Minibinder variants against a Photorhabdus tautomerase-like protein

Our target is the 4-oxalocrotonate tautomerase-like domain-containing protein from Photorhabdus.

Target sequence: MPIIEYLSLEPAPPEAFLKTICDRIQVILQLAPNHVWSFWHPIDPACFFKPDWETASASAPLVKIRCKSTYSNQAVQDIITCVANGIVEVFGVNRDEIYIVVDRVHPDHLFVRGQLWSQ

Starting binder: SYEALFDSSLNKGKYAKFAATFAKVFGDPEEYPKNVLTVVLENIREKGMTVEEALAQLRENLKNADKIPSDEQIDEIIAAARPVVEGVLAQQN

In silico complex, binder last:
């Protein structure tokens, strides 16, 4: 159940970008199909302060990821690396422009498949 | 790719048993059992894991699925995966 959210100046992601990254993560984590979700959040020009976005150069989306707290550190690093590599490939940005943060979801704080996830 | 090796005469029966065991837990998602084994093999051949380390990683990933897999079901999946993994590795030597 990793959920990936992208904040970006661009009104939409490149075609197939969201699915491609989700499919790669699904394979890496050995998850069933459709178990990785993502959302693209275009940011209104009046609603951000991120000076490198104001220069109108190629800009990396800012990434926020939520995943279960039971994933290992290696699994989390593999998710981060997969997203970062995908952004470099698709947006042509410098790797040092990429920001990815992962928040962990406690077992008792997730409702999925009609019930609370208790592990 | 490793997927062609799952269909080989040496591994076909072992793979069929794994896929059936996997389907008891996850249903019949066409590519999922193949992707699972491919990652195990990549962890061994490309990342230098032992068979035991790669299967331990699979066990960990299965525990992060939904609540569907019990510990017993995971044990059965791991036990069925091992002969396929070993058979594919033997063909590549």
């Amino acid at each position: 159940m990793p959920i990936i959210e992208y904040l970006s100046l661009e009104p939409a992601p490149p075609e197939a970008f969201l699915k491609t990254i989700c499919d790669r993560i699904q394979v890496i984590l050995q998850l069933a199909p459709n178990h990785v979700w993502s959302f693209w959040h275009p940011i209104d020009p009046a609603c951000f302060f991120k000076p490198d976005w104001e220069t109108a150069s190629a800009s990396a989306p800012l990434v926020k990821i939520r995943c279960k707290s039971t994933y290992s550190n290696q699994a989390v690093q593999d998710i981060i690396t997969c997203v970062a590599n995908g952004i470099v490939e698709v947006f042509g940005v410098n790797r040092d422009e990429i920001y990815i943060v992962v928040d962990r979801v406690h077992p008792d704080h997730l409702f999925v498949r009609g019930q609370l996830w208790s592990q | 790719s490793y997927e062609a090796l799952f269909d080989s005469s040496l591994n076909k029966g072992k793979y069929a048993k794994f896929a059936a065991t996997f389907a008891k837990v996850f249903g019949d998602p066409e590519e999922y059992p193949k992707n699972v084994l491919t990652v195990v093999l990549e962890n061994i051949r490309e990342k230098g894991m032992t068979v035991e380390e790669a299967l331990a990683q699979l066990r960990e990933n299965l525990k992060n699925a939904d609540k569907i897999p019990s510990d017993e079901q995971i044990d059965e999946i791991i036990a069925a995966a091992r002969p396929v993994v070993e058979g594919v590795l033997a063909q590549q030597n």

The structures and binding effects here are all model predictions, and experiments might show something different.

Trial 1. We begin with A65D, in a binder loop where the alanine's backbone hydrogen-bonds to target K68. A65D greatly strengthens predicted binding and becomes the baseline. The aspartate rests against target L31 and hydrogen-bonds to target H35 and the A32 backbone. Next door, binder D66 gains a salt bridge to target K68 and a hydrogen bond to the target's M1 backbone. The new carboxylate probably anchors the loop through polar partners that a methyl group cannot use.

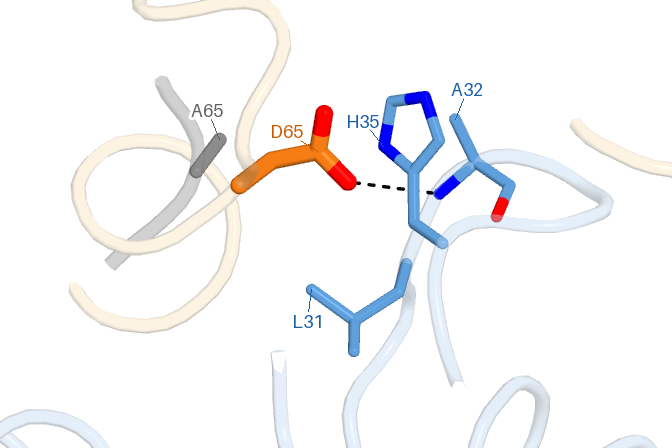
A65D, with the old side chain gray, the new one orange, and target L31, A32 and H35 blue. Dashes in these pictures mark polar contacts in a single prediction; only those that persist from model to model count as bonds in the text.

Trial 2. Y32L+V39L alters the binder's third helix, where Y32 lies along target residues Q30 to P33, making backbone hydrogen bonds, and V39 touches target V27 and Q30. When it comes to this pair, predicted binding gets much worse. The binder can no longer be placed reliably. Losing tyrosine's ring and hydroxyl is a plausible cause, but we cannot separate the two changes.

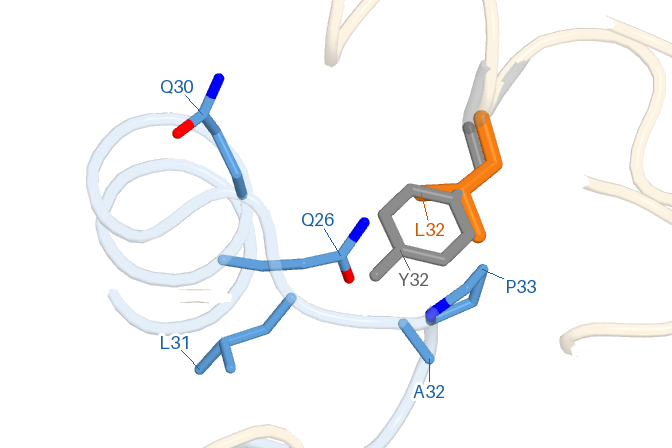
Y32L laid onto the baseline's pose, beside target Q26, Q30, L31, A32 and P33.

Trial 3. P29D+Q92L replaces a loop proline and a fifth-helix glutamine, neither in steady contact with the target. The predicted call: better, and both changes join the baseline. Binder D29 now meets target P33, and binder N35 reaches target V27, while L92 stays out of the interface. The new contact hints at the loop change, though neither is tested alone.

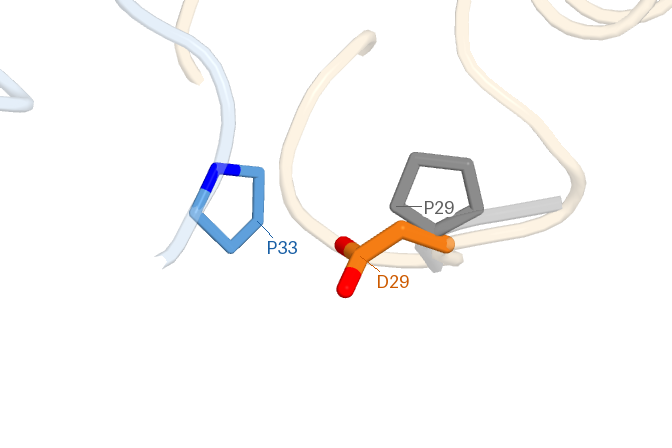
P29D shown with target P33.

Trial 4. D65Q puts a longer, neutral side chain where the binder's aspartate engages target L31, A32 and H35. With this modification, predicted affinity falls. Glutamine still reaches target L31 and A32 and forms other hydrogen bonds, but loses the one to H35. Binder N61 also loses its bond to the target's L29 backbone. A short, charged hydrogen-bond acceptor seems to fit better, and we keep aspartate.

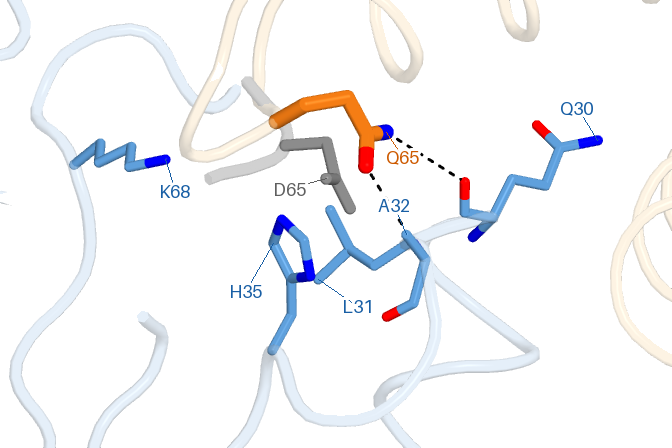
D65Q among target Q30, L31, A32, H35 and K68.

Trial 5. I68E replaces a binder loop isoleucine that leans on target R113. The change leaves predicted binding essentially unchanged, and the baseline stands. You might expect a salt bridge, but the glutamate only grazes target V112, R113, Q115 and W117. Elsewhere, binder E60 gains hydrogen bonds to target S72, perhaps offsetting the lost packing.

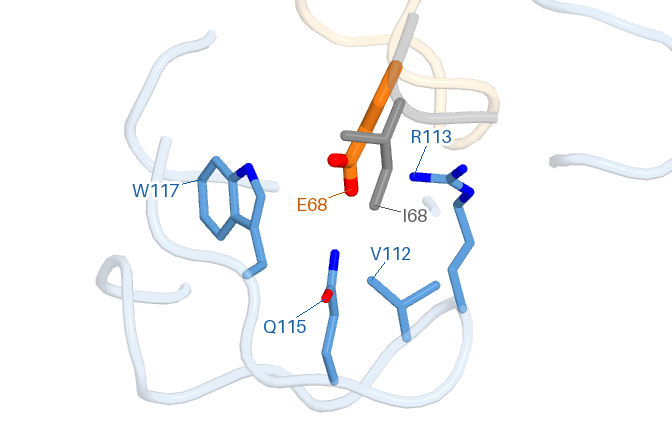
I68E near target V112, R113, Q115 and W117.

Trial 6. N61Y takes us to the binder's fourth helix, where the asparagine sits against target L29 and hydrogen-bonds to its backbone and to target Q30. Now, when it comes to N61Y, predicted binding gets far worse. No dependable bound arrangement emerges. The ring is probably too bulky for a spot where a small amide makes close polar contacts.

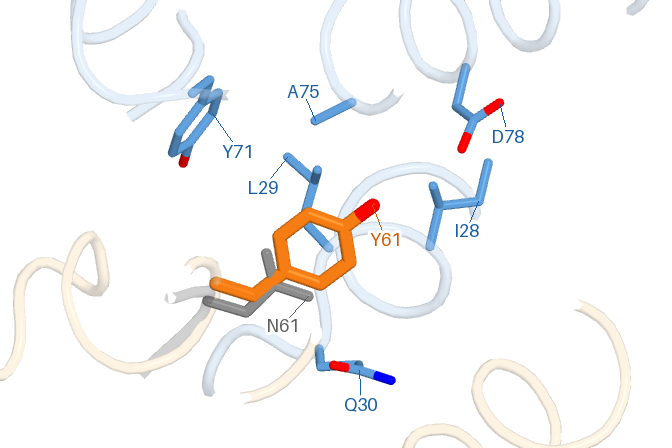
N61Y with target I28, L29, Q30, Y71, A75 and D78.

Trial 7. K67V removes a binder loop lysine whose positive charge lies near that of target R113. The predicted call: much worse. Valine does touch R113, but binder I68 loses its contact there, binder D66 stops packing against target H35, and binder Y32 stops packing against target Q30. The loop may have shifted, though the contacts don't clearly explain so large a penalty for removing an apparent repulsion.

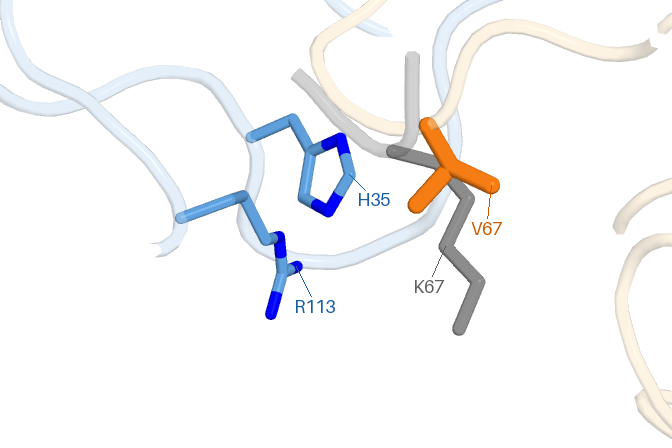
K67V beside target H35 and R113.

Trial 8. D65F swaps in an aromatic ring for the aspartate that touches target L31 and hydrogen-bonds to target A32 and H35. With the binder modified this way, its computed affinity falls sharply. There is no trustworthy complex to inspect. Phenylalanine's side chain cannot make those hydrogen bonds and probably crowds the site, which would fit the milder loss with polar glutamine.

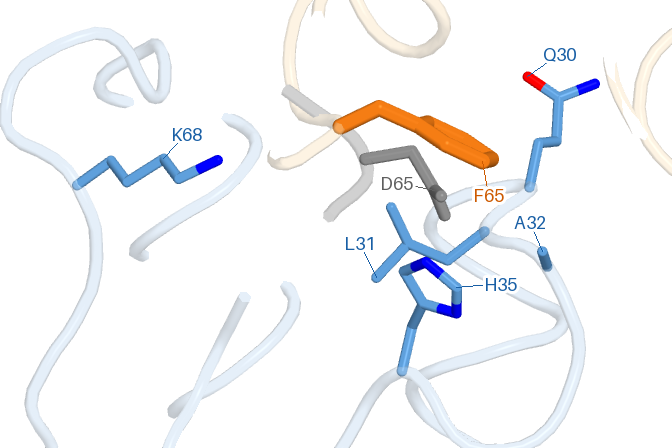
D65F with target Q30, L31, A32, H35 and K68.

Trial 9. Y32R replaces the binder tyrosine that covers target Q30 to P33 and hydrogen-bonds to the backbone at Q30 and A32. Y32R greatly weakens predicted binding. Arginine keeps the bond to target Q30 and still touches L31 and A32, but gives up the A32 bond and the P33 contact. Binder D65 also loses its hold on target L31 and A32. A flexible chain is apparently a poor substitute for a broad, flat ring.

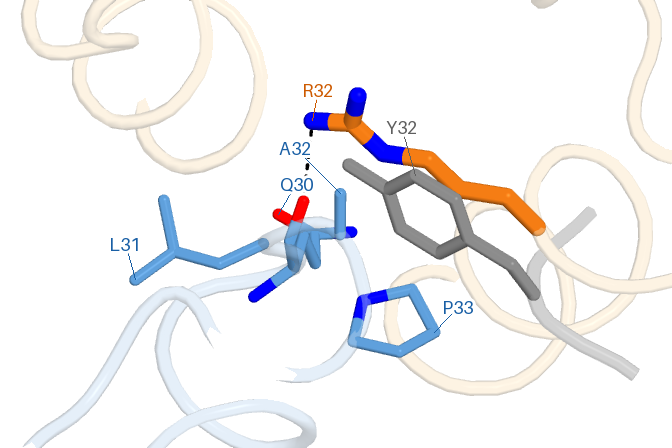
Y32R alongside target Q30, L31, A32 and P33.

Trial 10. D66V changes the binder loop aspartate that forms a salt bridge with target K68, hydrogen-bonds to the target's M1 backbone, and touches its H35 and V112. As for predicted binding, it gets much worse. Valine nestles against target M1, H35 and R113, but both polar links are gone. Packing alone seems unable to replace them.

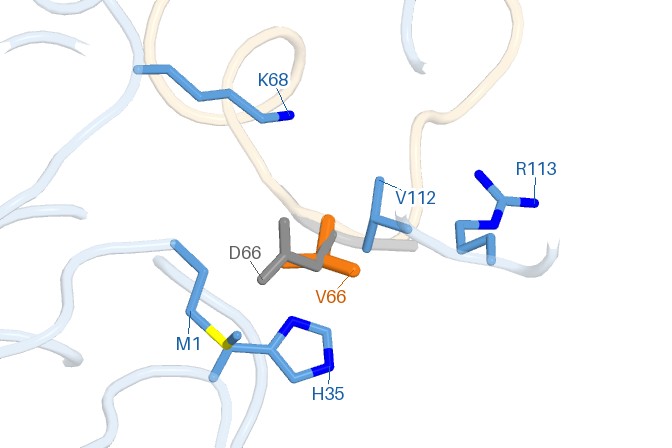
D66V among target M1, H35, K68, V112 and R113.

Trial 11. K47R keeps the positive charge at a third-helix position where the binder's lysine only brushes target D78. The predicted call: no real difference, so the baseline keeps lysine. Arginine forms a salt bridge with D78, while binder N35 loses contact with target V27. These effects may cancel, or the bridge may simply be worth little.

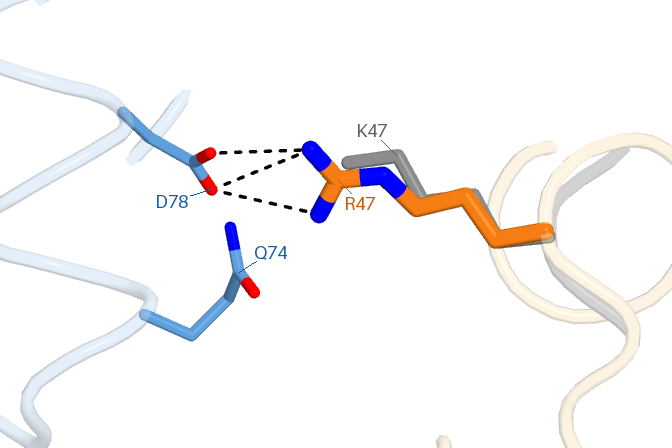
K47R near target Q74 and D78.

Trial 12. V36Q+D66E changes a third-helix valine, whose backbone hydrogen-bonds to target Q30, and the aspartate linked to target M1 and K68. Through these modifications, expected affinity falls steeply. The binder finds no convincing position on the target. Glutamate keeps the charge but may be too long, or glutamine may disturb the helix's fit; either or both could be responsible.

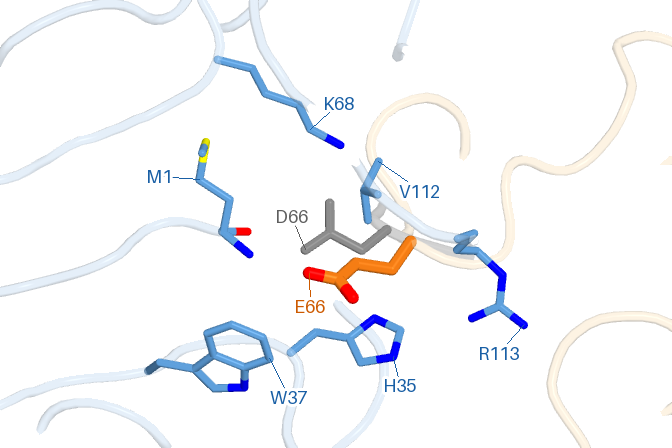
D66E laid onto the baseline's pose, with target M1, H35, W37, K68, V112 and R113.

Trial 13. N35R+D66H replaces a third-helix asparagine touching target V27, along with that same aspartate paired with target K68. The pair severely weakens predicted binding, and the bound arrangement becomes uncertain. Losing the negative charge is a reasonable suspect, given D66V, but the bulky arginine may contribute too.

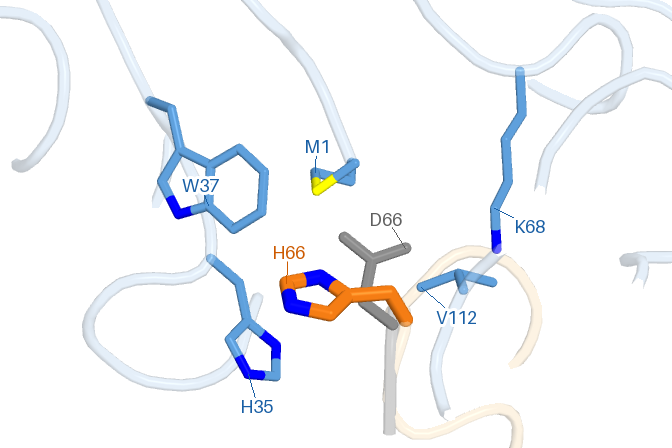
D66H with target M1, H35, W37, K68 and V112.

Trial 14. Q57R lengthens and charges a fourth-helix residue that has only glancing contact with target Q30. Now, when it comes to Q57R, predicted binding gets better, and this becomes the baseline. Arginine forms a salt bridge with target D78, while binder E60 gains contact with target Y71 and hydrogen bonds to S72. K47R reaches the same aspartate without benefit, so the gain may depend on the bridge also seating the fourth helix.

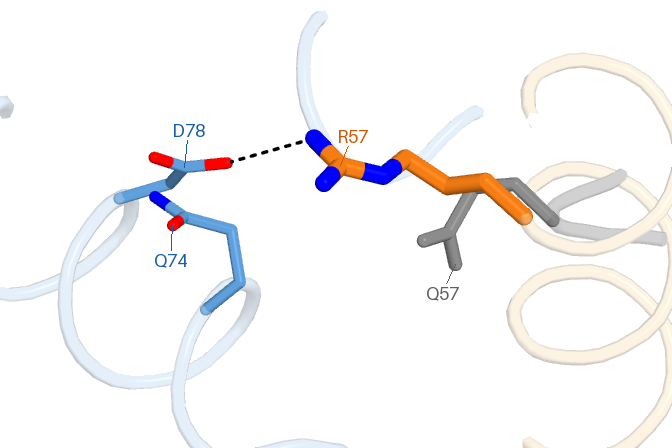
Q57R beside target Q74 and D78.

Trial 15. V39N puts a polar amide where the binder's valine rests against target V27 and Q30. The predicted call: far worse. Asparagine keeps the Q30 contact but loses V27, and binder E60 and D66 lose some packing as well. The hydrophobic target V27 probably needs a nonpolar partner, and asparagine is also a poor helix former.

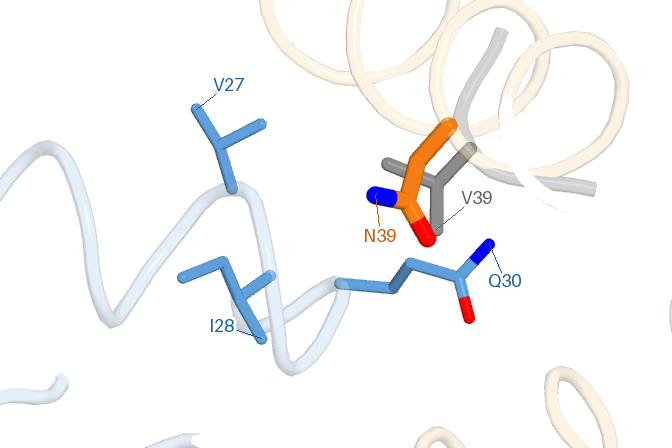
V39N with target V27, I28 and Q30.

Trial 16. V39N+K67P again replaces the valine facing target V27 and Q30, and turns the lysine near target R113 into proline. With the binder so modified, predicted affinity falls a long way, and no reliable placement remains. V39N is already damaging alone. Proline may also distort the loop, but this trial doesn't isolate its effect.

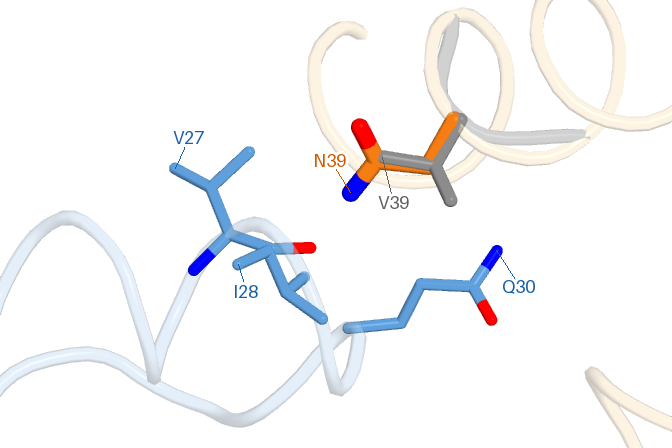
V39N from the paired variant, laid onto the baseline's pose beside target V27, I28 and Q30.

The best design, then, comes from trial 14. It carries P29D+Q57R+A65D+Q92L, has a confidently modelled interface, and is predicted to bind far better than the start.

Final binder: SYEALFDSSLNKGKYAKFAATFAKVFGDDEEYPKNVLTVVLENIREKGMTVEEALARLRENLKNDDKIPSDEQIDEIIAAARPVVEGVLAQLN

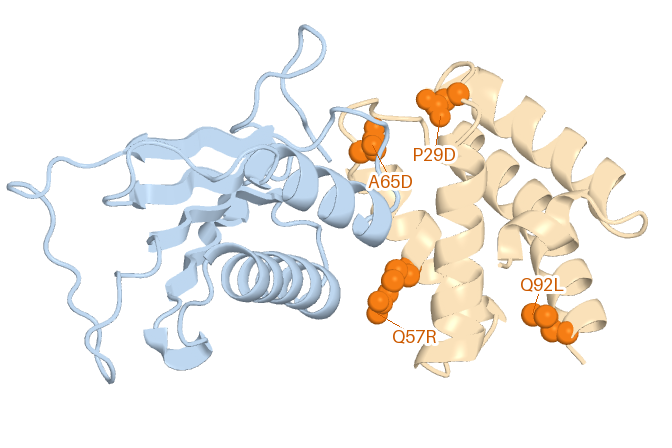
The whole final complex, with the target pale blue, the binder pale orange, and side chains that differ from the start as orange spheres.

So what does this target want? The predictions favor a binder that grips the target's stretch from V27 to H35, combining close packing with hydrogen bonds to its backbone. On the binder, that means a flat, hydrogen-bonding tyrosine at 32, a compact nonpolar valine at 39, and a small amide at 61. In the binder's loop, they favor short acidic side chains: D65 for target A32 and H35, and D66 for target M1 and K68.

They also favor arginine at binder position 57, paired with target D78. Nearby, binder E60 and N64 engage target T70 to S72, though neither is varied here. Binder D29 and L92 are supported only as a pair.

The predictions argue against aromatic bulk at binder positions 61 and 65, arginine at 32, asparagine at 39, and removing either acid at 65 or 66. They also favor keeping binder K67 despite the positive charge beside it. In these models, neither removing an apparent repulsion nor adding a salt bridge guarantees a gain, so check what happens to the neighbouring contacts.